# Designing a nanobody against thioredoxin

The target is thioredoxin from Clostridiaceae.

Target sequence: MLEVNGLNFDKEVLGEGKLVVADFWASWCNPCKMLMSILSEVSEEMGEKVKFVKINVEDNPQLAQKFNVKNLPTLMVFNEGELKDMMVGFKPKPQVKSFVQKNL

Starting nanobody (the binder), numbered sequentially along the chain: EVQLLESGGGLVQPGGSLRLSCAASGRTSSSYAVGWFRQAPGKGREFVATISGSGGSTYYGDSVKGRFTISRDNSKNTAYLQMNSLRAEDTAVYYCAAGEDDDDYVFIPETSDYWGQGTQVTVSS

In silico complex, binder last:
Amino acid sequence: MLEVNGLNFDKEVLGEGKLVVADFWASWCNPCKMLMSILSEVSEEMGEKVKFVKINVEDNPQLAQKFNVKNLPTLMVFNEGELKDMMVGFKPKPQVKSFVQKNL
Amino acid sequence: EVQLLESGGGLVQPGGSLRLSCAASGRTSSSYAVGWFRQAPGKGREFVATISGSGGSTYYGDSVKGRFTISRDNSKNTAYLQMNSLRAEDTAVYYCAAGEDDDDYVFIPETSDYWGQGTQVTVSS
Repeated sequence: MLEVNGLNFDKEVLGEGKLVVADFWASWCNPCKMLMSILSEVSEEMGEKVKFVKINVEDNPQLAQKFNVKNLPTLMVFNEGELKDMMVGFKPKPQVKSFVQKNL
Repeated sequence: EVQLLESGGGLVQPGGSLRLSCAASGRTSSSYAVGWFRQAPGKGREFVATISGSGGSTYYGDSVKGRFTISRDNSKNTAYLQMNSLRAEDTAVYYCAAGEDDDDYVFIPETSDYWGQGTQVTVSS
């Protein structure tokens, strides 16, 4: 998954034409690592329709603050530069796929 | 609404120990997560530790893992941060924050809109 920070967020997330799923995470966050494994699998299955990116909140506190991320992990769905949907917390793969698919 | 008061900061020598307290009042729910973050002059907020409402889950920033221990005593509505093997790099103002408690996610205190006044920890080199 592409790593996004304050320098490339506008280009890679807001400037992307297809649906973007952004994963806010931290290195110490065990539920984040579990979800990231699931997102890797979902990305392989849906990567032609959906761009998956990750945002480290330790390195990007201003992005986490801008989007009011208070809990980890948090998935945000962007379409055509706009925040469309959000999922907070770990969910099993079927629920993650359903969450992404409902926004297509 | 939860009001938080940090205490226990001070001046210590490298290798020394301190215990910080985060006393909560006005709690309106049965459980809440508590987290600590710190800020040194000229630096951004750094995650230190978070503990679930039950105390069953704890998480630590990489820079403090193995040296700091977060705990809580729910009968006193107080969370503690035991800081051992202190280094000069630990010098900062330490803040505590409270958030929602859930099994599926972890509270990150450094993005909170509400925290205490902070307590200064200074480790003299």

The structures and binding outcomes here all come from computational prediction, and none has been measured.

## Contacts with target W28 and K70

Problem 1. If I introduce F107Y in the binder's CDR3, does predicted binding go down?

Solution. Yes, it drops sharply. F107 only grazes target W28, K70 and N71, yet with tyrosine there the model cannot place the binder reliably. Such light contacts do not explain the loss. The phenyl ring may help shape CDR3, in a setting with little tolerance for an added hydroxyl. The starting design remains the incumbent, the best so far.

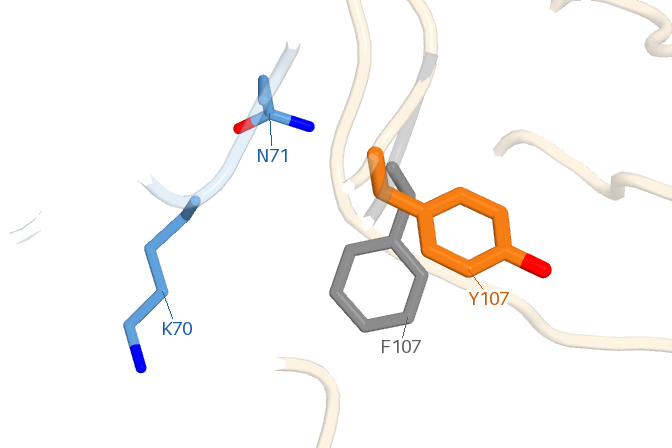
Binder F107Y near target K70 and N71, with the old side chain in gray, the new one in orange and target residues in blue. Each close-up shows one of several predicted models, with close polar atoms joined by dashes; the description keeps to bonds found in a majority of the models.

Problem 2. Could F107D boost the binder's predicted affinity for the target?

Solution. No, it is predicted to reduce binding greatly. Aspartate might seem a natural partner for nearby target K70, but the light contacts of F107 give way to an uncertain binding arrangement. A small, charged group is presumably a poor replacement for a large, nonpolar ring. The incumbent stays.

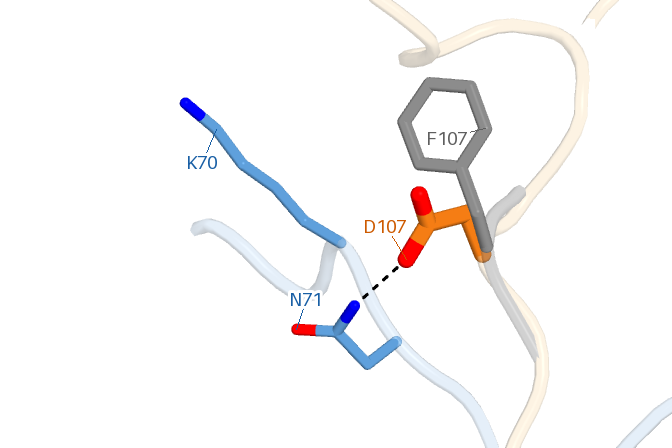
Binder F107D with target K70 and N71.

Problem 3. Verdict on Y59V, in CDR2?

Solution. Predicted to be detrimental. Binder Y59 rests against target W28 and N30, whereas valine keeps only W28. Elsewhere, binder D104 loses its salt bridge to target K91, and binder I108 trades contact with target W28 for N71. A short, branched side chain probably cannot cover this surface as the aromatic ring does. Y59 is kept.

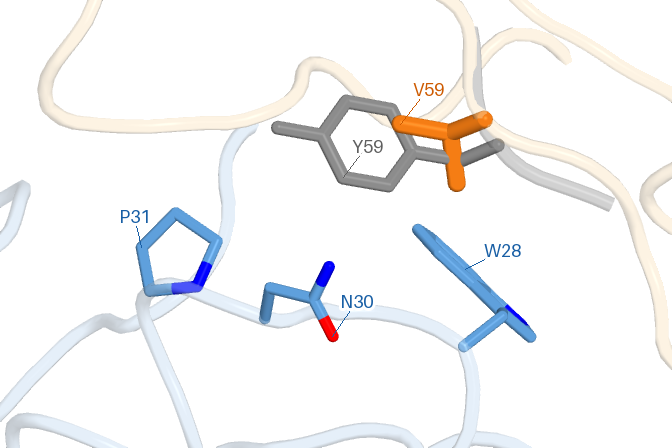
Binder Y59V with target W28, N30 and P31.

Problem 4. If I introduce D113G in CDR3, does predicted binding go down?

Solution. Yes, it falls steeply. Binder D113 forms a salt bridge with target K70, and the glycine variant has no dependable modelled position on the target. Glycine removes the charge but also frees the backbone, so this step cannot show that the salt bridge is what matters. A loosened CDR3 could equally be responsible. D113 stays.

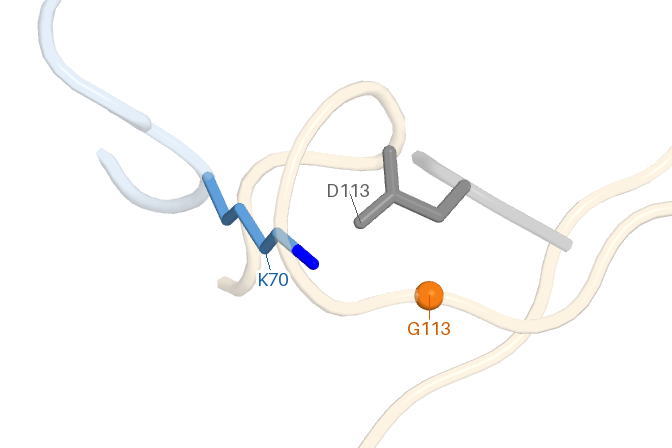
Binder D113G near target K70, with the variant laid onto the earlier design's pose.

Problem 5. Could F107L strengthen predicted binding?

Solution. No, it is expected to weaken it severely. Where phenylalanine brushes target W28, K70 and N71, leucine leaves the placement of the whole binder in doubt. Leucine is also nonpolar, so hydrophobicity alone seems insufficient. Taken with tyrosine and aspartate, this suggests that the loop depends on the particular shape of a flat, unsubstituted ring. The incumbent is unchanged.

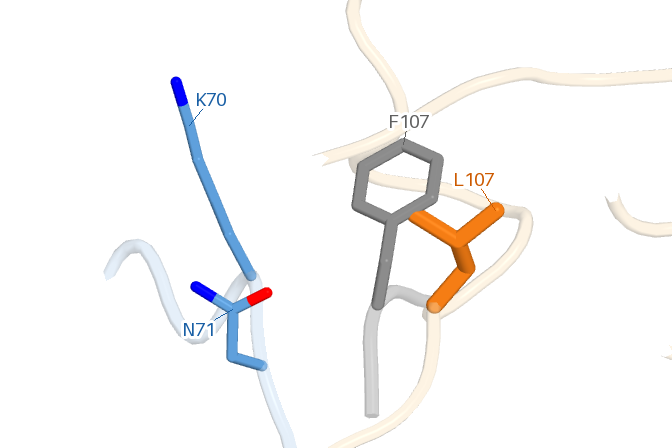
Binder F107L with target K70 and N71.

## CDR3 beside target V88 to K91

Problem 6. Verdict on D104N together with Y105Q?

Solution. Predicted to be strongly beneficial. Binder D104 has a backbone-to-backbone hydrogen bond with target F90 and a salt bridge with K91. Asparagine keeps the backbone bond, gives up the salt bridge and packs against F90. Binder Y105 lies against target N71, V88 and G89, while glutamine concentrates on N71, both touching it and hydrogen bonding to it. Binder E100 also gains a backbone hydrogen bond to target N71.

Neutral amides may suit this partly polar edge better than a charge and a bulky ring, but the step cannot divide the credit between the substitutions. Both are carried forward in the new incumbent.

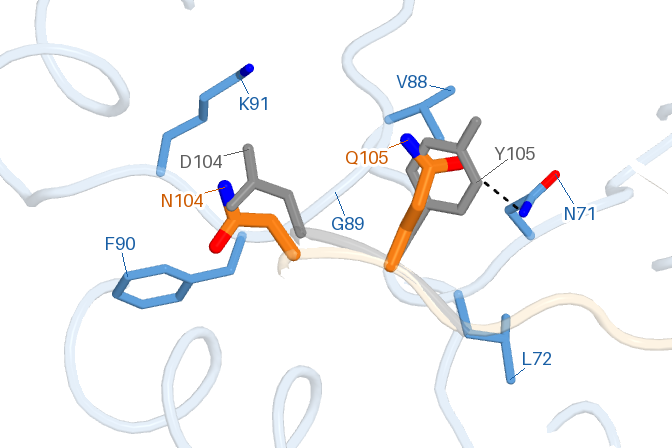
Binder D104N and Y105Q with target N71, V88, G89, F90 and K91.

## The surface from target W28 to P31

Problem 7. If I introduce Y59R and F107S together, does predicted binding go down?

Solution. Yes, by a large margin. In the incumbent, binder Y59 packs against target W28, and binder F107 lightly touches target K70 and N71. With both rings replaced, no convincing complex emerges. The other substitutions at 107 make serine a suspect, but arginine's share of the loss is unknown. Neither is kept.

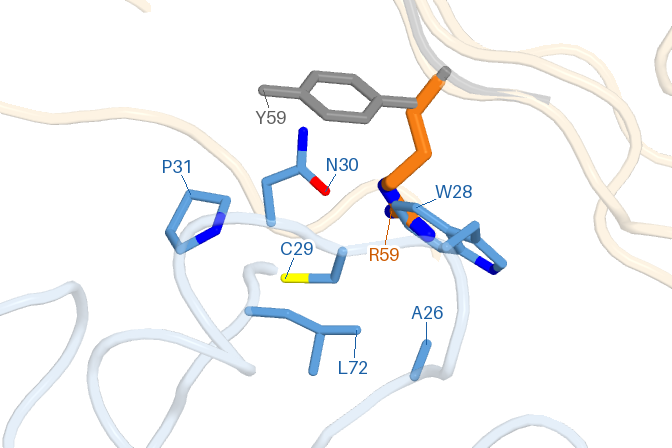
Binder Y59R near target W28, N30 and P31, with the variant laid onto the earlier design's pose.

Problem 8. Could V106S, in CDR3, improve predicted binding?

Solution. No, it is expected to reduce binding substantially. Binder V106 sits against target W28 and P31, and its backbone hydrogen bonds to that of L72. Serine preserves that bond and the W28 contact but loses P31, while binder I108 again trades target W28 for N71. Tryptophan and proline present largely nonpolar surfaces, which valine probably fits much better than a small hydroxyl-bearing side chain. V106 stays.

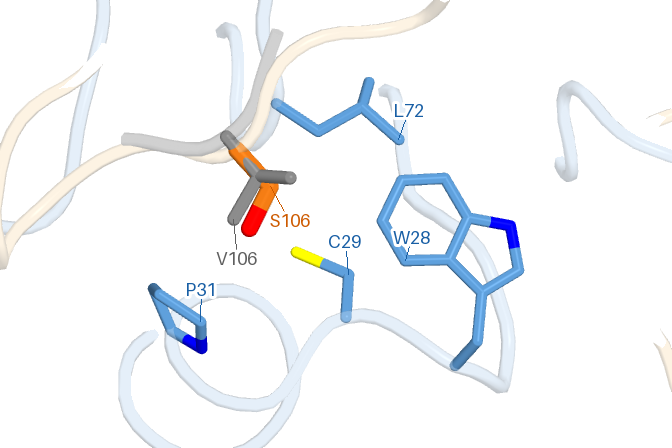
Binder V106S with target W28, P31 and L72.

Problem 9. Verdict on Y59Q?

Solution. Detrimental, according to the prediction. Glutamine keeps tyrosine's contact with target W28, adds packing on N30, and hydrogen bonds to both the side chain and backbone of N30. Binder V106 gains target C29, and binder D62 no longer sits close to the like-charged target E58. However, binder I108 loses target W28, and binder T111 loses target Q65.

New hydrogen bonds need not be a net gain, since polar groups must shed water to form them. As with valine, the likely cost is the missing aromatic ring beside W28. The incumbent holds.

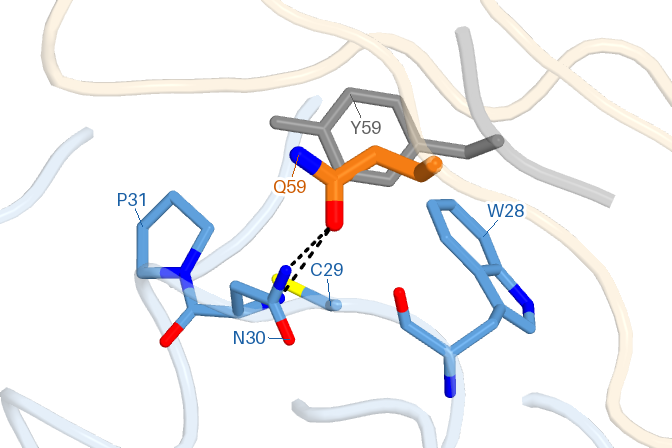
Binder Y59Q with target W28, N30 and P31.

## CDR3 along target P61 to L72 and W28 to P31

Problem 10. If I introduce D113E, does predicted binding go down?

Solution. No, it holds about steady. The salt bridge from binder D113 to target K70 disappears, and the longer glutamate makes no persistent contact with the target. The bridge therefore looks dispensable, which points toward loop flexibility or the loss of a polar side chain as the trouble with glycine. With no gain, the incumbent keeps D113.

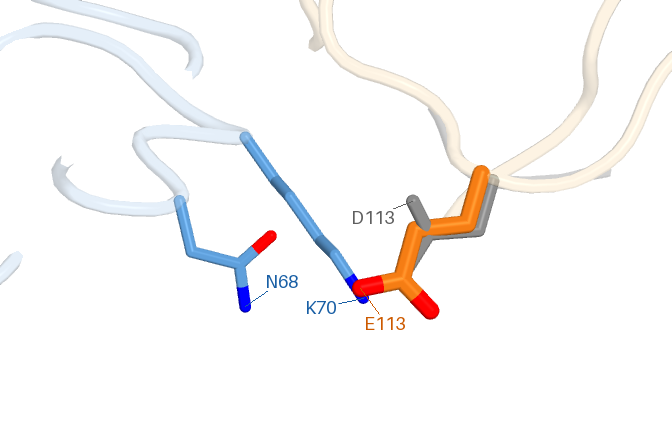
Binder D113E with target N68 and K70.

Problem 11. Could V106Y raise the computed affinity?

Solution. No, it is predicted to lower it markedly. Tyrosine retains valine's packing on target W28 and P31 and the backbone bond to L72, and it also reaches C29. These contacts do not account for the drop. One possibility is that the ring crowds a space suited to valine. With serine also disfavored, position 106 appears to need a compact, nonpolar side chain, and V106 remains.

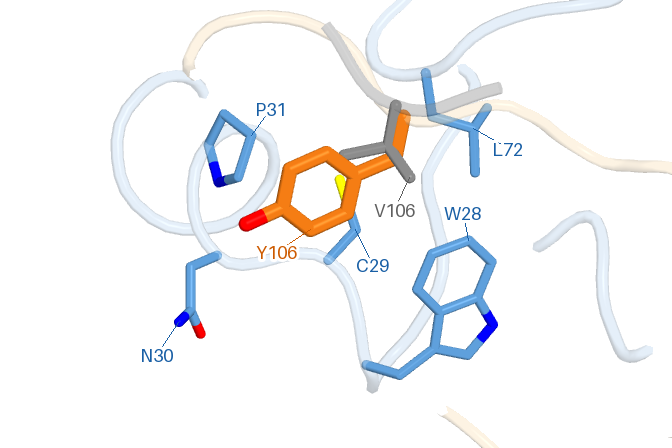
Binder V106Y with target W28, C29, P31 and L72.

Problem 12. Verdict on T111M, in CDR3?

Solution. Predicted to be beneficial. Binder T111 touches target A64 and Q65 and hydrogen bonds to the backbone of V69. Methionine gives up that bond, keeps A64 and Q65, extends to P61 and makes a backbone hydrogen bond to K70. Binder Y59 gains target P31, and binder I108 exchanges target W28 for N71.

P61, A64 and Q65 lie on a target helix, and a long, flexible, nonpolar side chain plausibly covers more of its face than threonine can. This design becomes the incumbent.

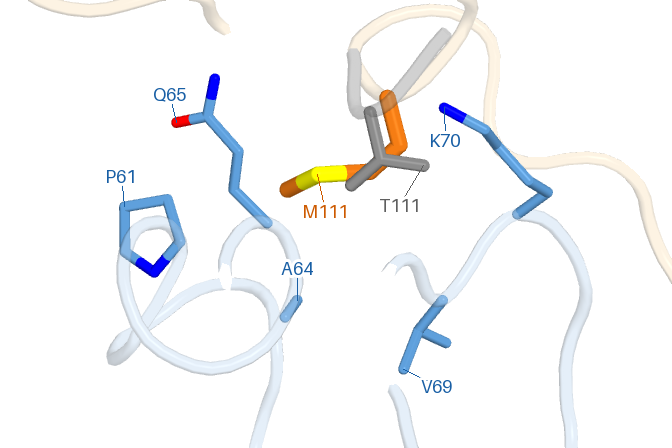
Binder T111M with target P61, A64, Q65, V69 and K70.

Problem 13. If I introduce I108Y in CDR3, does predicted binding go down?

Solution. Yes, it drops. Binder I108 packs along target V69, K70, N71 and L72, with a backbone-to-backbone hydrogen bond to K70. Tyrosine keeps that bond and L72, but exchanges the remaining packing for W28 and V57. Although binder V106 gains target C29 and binder M111 now touches target K70, M111 loses P61 and its hydrogen bond to K70. The larger ring seems to disturb both the fit along this target loop and the nearby methionine. I108 is kept.

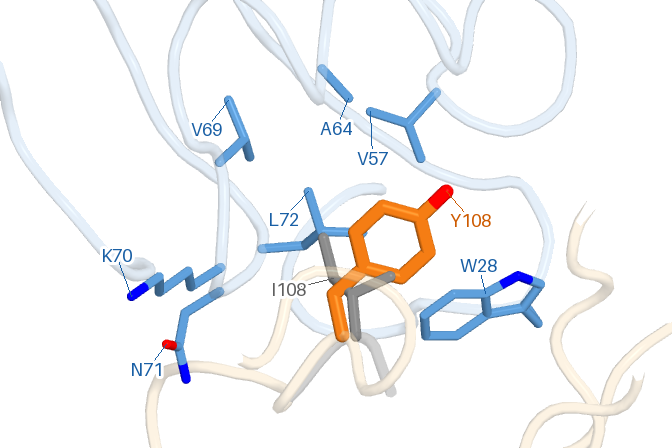
Binder I108Y with target W28, V57 and V69 to L72.

## CDR3 around target N71 and F90

Problem 14. Could D101W boost modelled binding?

Solution. No, it is expected to cut binding sharply. Binder D101 only skims target N71, and tryptophan finds no lasting contact at all. So small a change in contacts leaves the result unexplained, though a bulky aromatic in place of a small acid might alter how CDR3 folds. The incumbent stays.

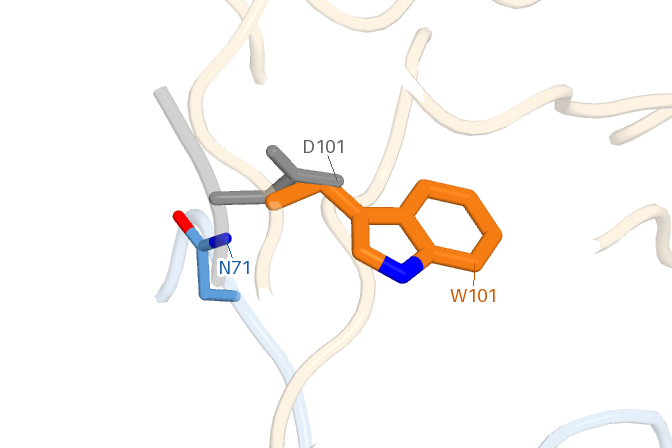
Binder D101W with target N71.

Problem 15. Verdict on Q105E together with D113N?

Solution. Predicted to be roughly neutral. Like glutamine, binder E105 packs against and hydrogen bonds to target N71, and it adds contact with V88. Binder N113 only brushes target K70, where aspartate forms a salt bridge. This agrees with the bridge being optional, although opposing effects of the two substitutions could be cancelling. Neither is carried forward.

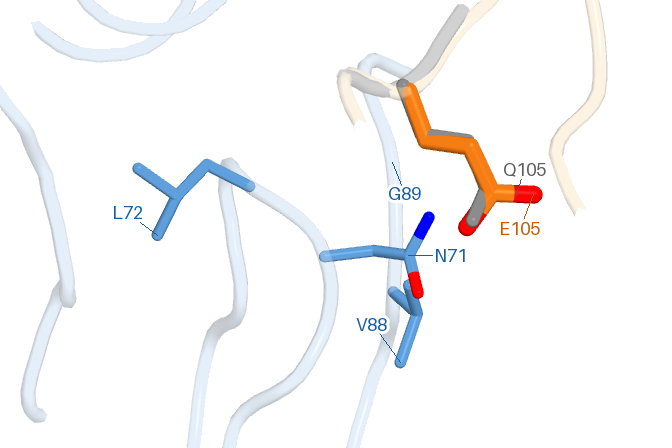
Binder Q105E with target N71 and V88.

Problem 16. If I introduce N104G, does predicted binding go down?

Solution. No, it goes up. Glycine loses asparagine's packing against target F90 but preserves the backbone-to-backbone hydrogen bond with it. Binder D62, in the framework, regains a hydrogen bond to target S27, while binder Q105 loses its hydrogen bond to target N71.

The backbone bond persists with aspartate, asparagine and glycine, so it appears to be this position's main contribution. Glycine may let the loop make it with less strain. The G104 design is the new incumbent.

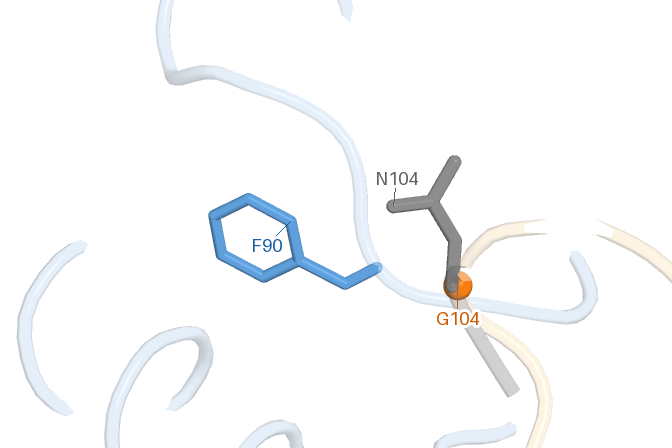
Binder N104G with target F90.

Problem 17. Could Q105Y, which restores the starting residue, improve predicted binding?

Solution. No, it is predicted to reduce binding. Binder Q105 packs against target N71 and V88, and tyrosine adds G89. However, the hydrogen bonds from binder D62 to target S27 and from binder E100 to target N71 both disappear. The ring may shift the binder enough to cost these bonds. Tested alone in this background, glutamine is favored over tyrosine, even without its own hydrogen bond to N71. Q105 stays.

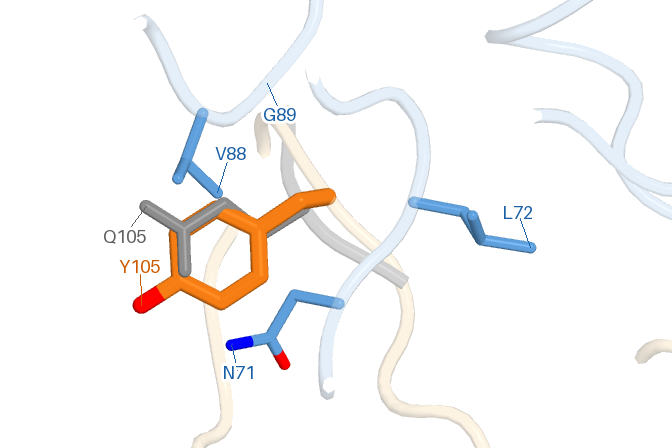
Binder Q105Y with target N71, V88 and G89.

## What this thioredoxin wants from a binder

The best design overall is the incumbent from step 16, which differs from the start by D104G, Y105Q and T111M. It is predicted to bind far better than the starting nanobody, and its interface is modelled with confidence.

Final sequence: EVQLLESGGGLVQPGGSLRLSCAASGRTSSSYAVGWFRQAPGKGREFVATISGSGGSTYYGDSVKGRFTISRDNSKNTAYLQMNSLRAEDTAVYYCAAGEDDDGQVFIPEMSDYWGQGTQVTVSS

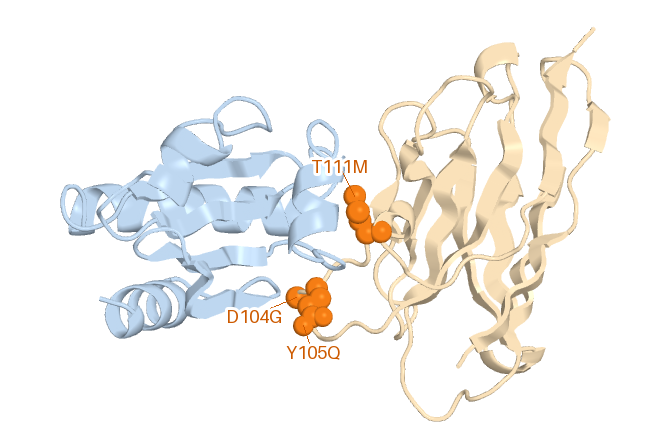
The whole final complex, with the target in pale blue, the binder in pale orange and the side chains that differ from the start as orange spheres.

The predictions favor a CDR3 that pairs its backbone with the target's loops: binder G104 with target F90, binder V106 with target L72, and binder I108 with target K70. Backbone hydrogen bonds from binder E100 to target N71 and from binder M111 to target K70 add to these.

Around target W28 and P31, they favor aromatic Y59 and compact, nonpolar V106 on the binder. The framework contributes F47 against target W28 and D62 bonded to target S27; neither was varied. Isoleucine at binder 108 suits the target's V69 to L72 loop, and methionine at 111 suits the helix face at P61, A64 and Q65. Binder 104 does best with no side chain, and 105 prefers a slim, polar one to tyrosine. The salt bridges to target K70 and K91 both appear expendable.

The predictions argue against replacing binder F107, despite its faint target contact, and against glycine at 113, tryptophan at 101, serine at 106, or tyrosine at 106 or 108. At binder 59, they disfavor giving up the aromatic ring, even in exchange for new hydrogen bonds.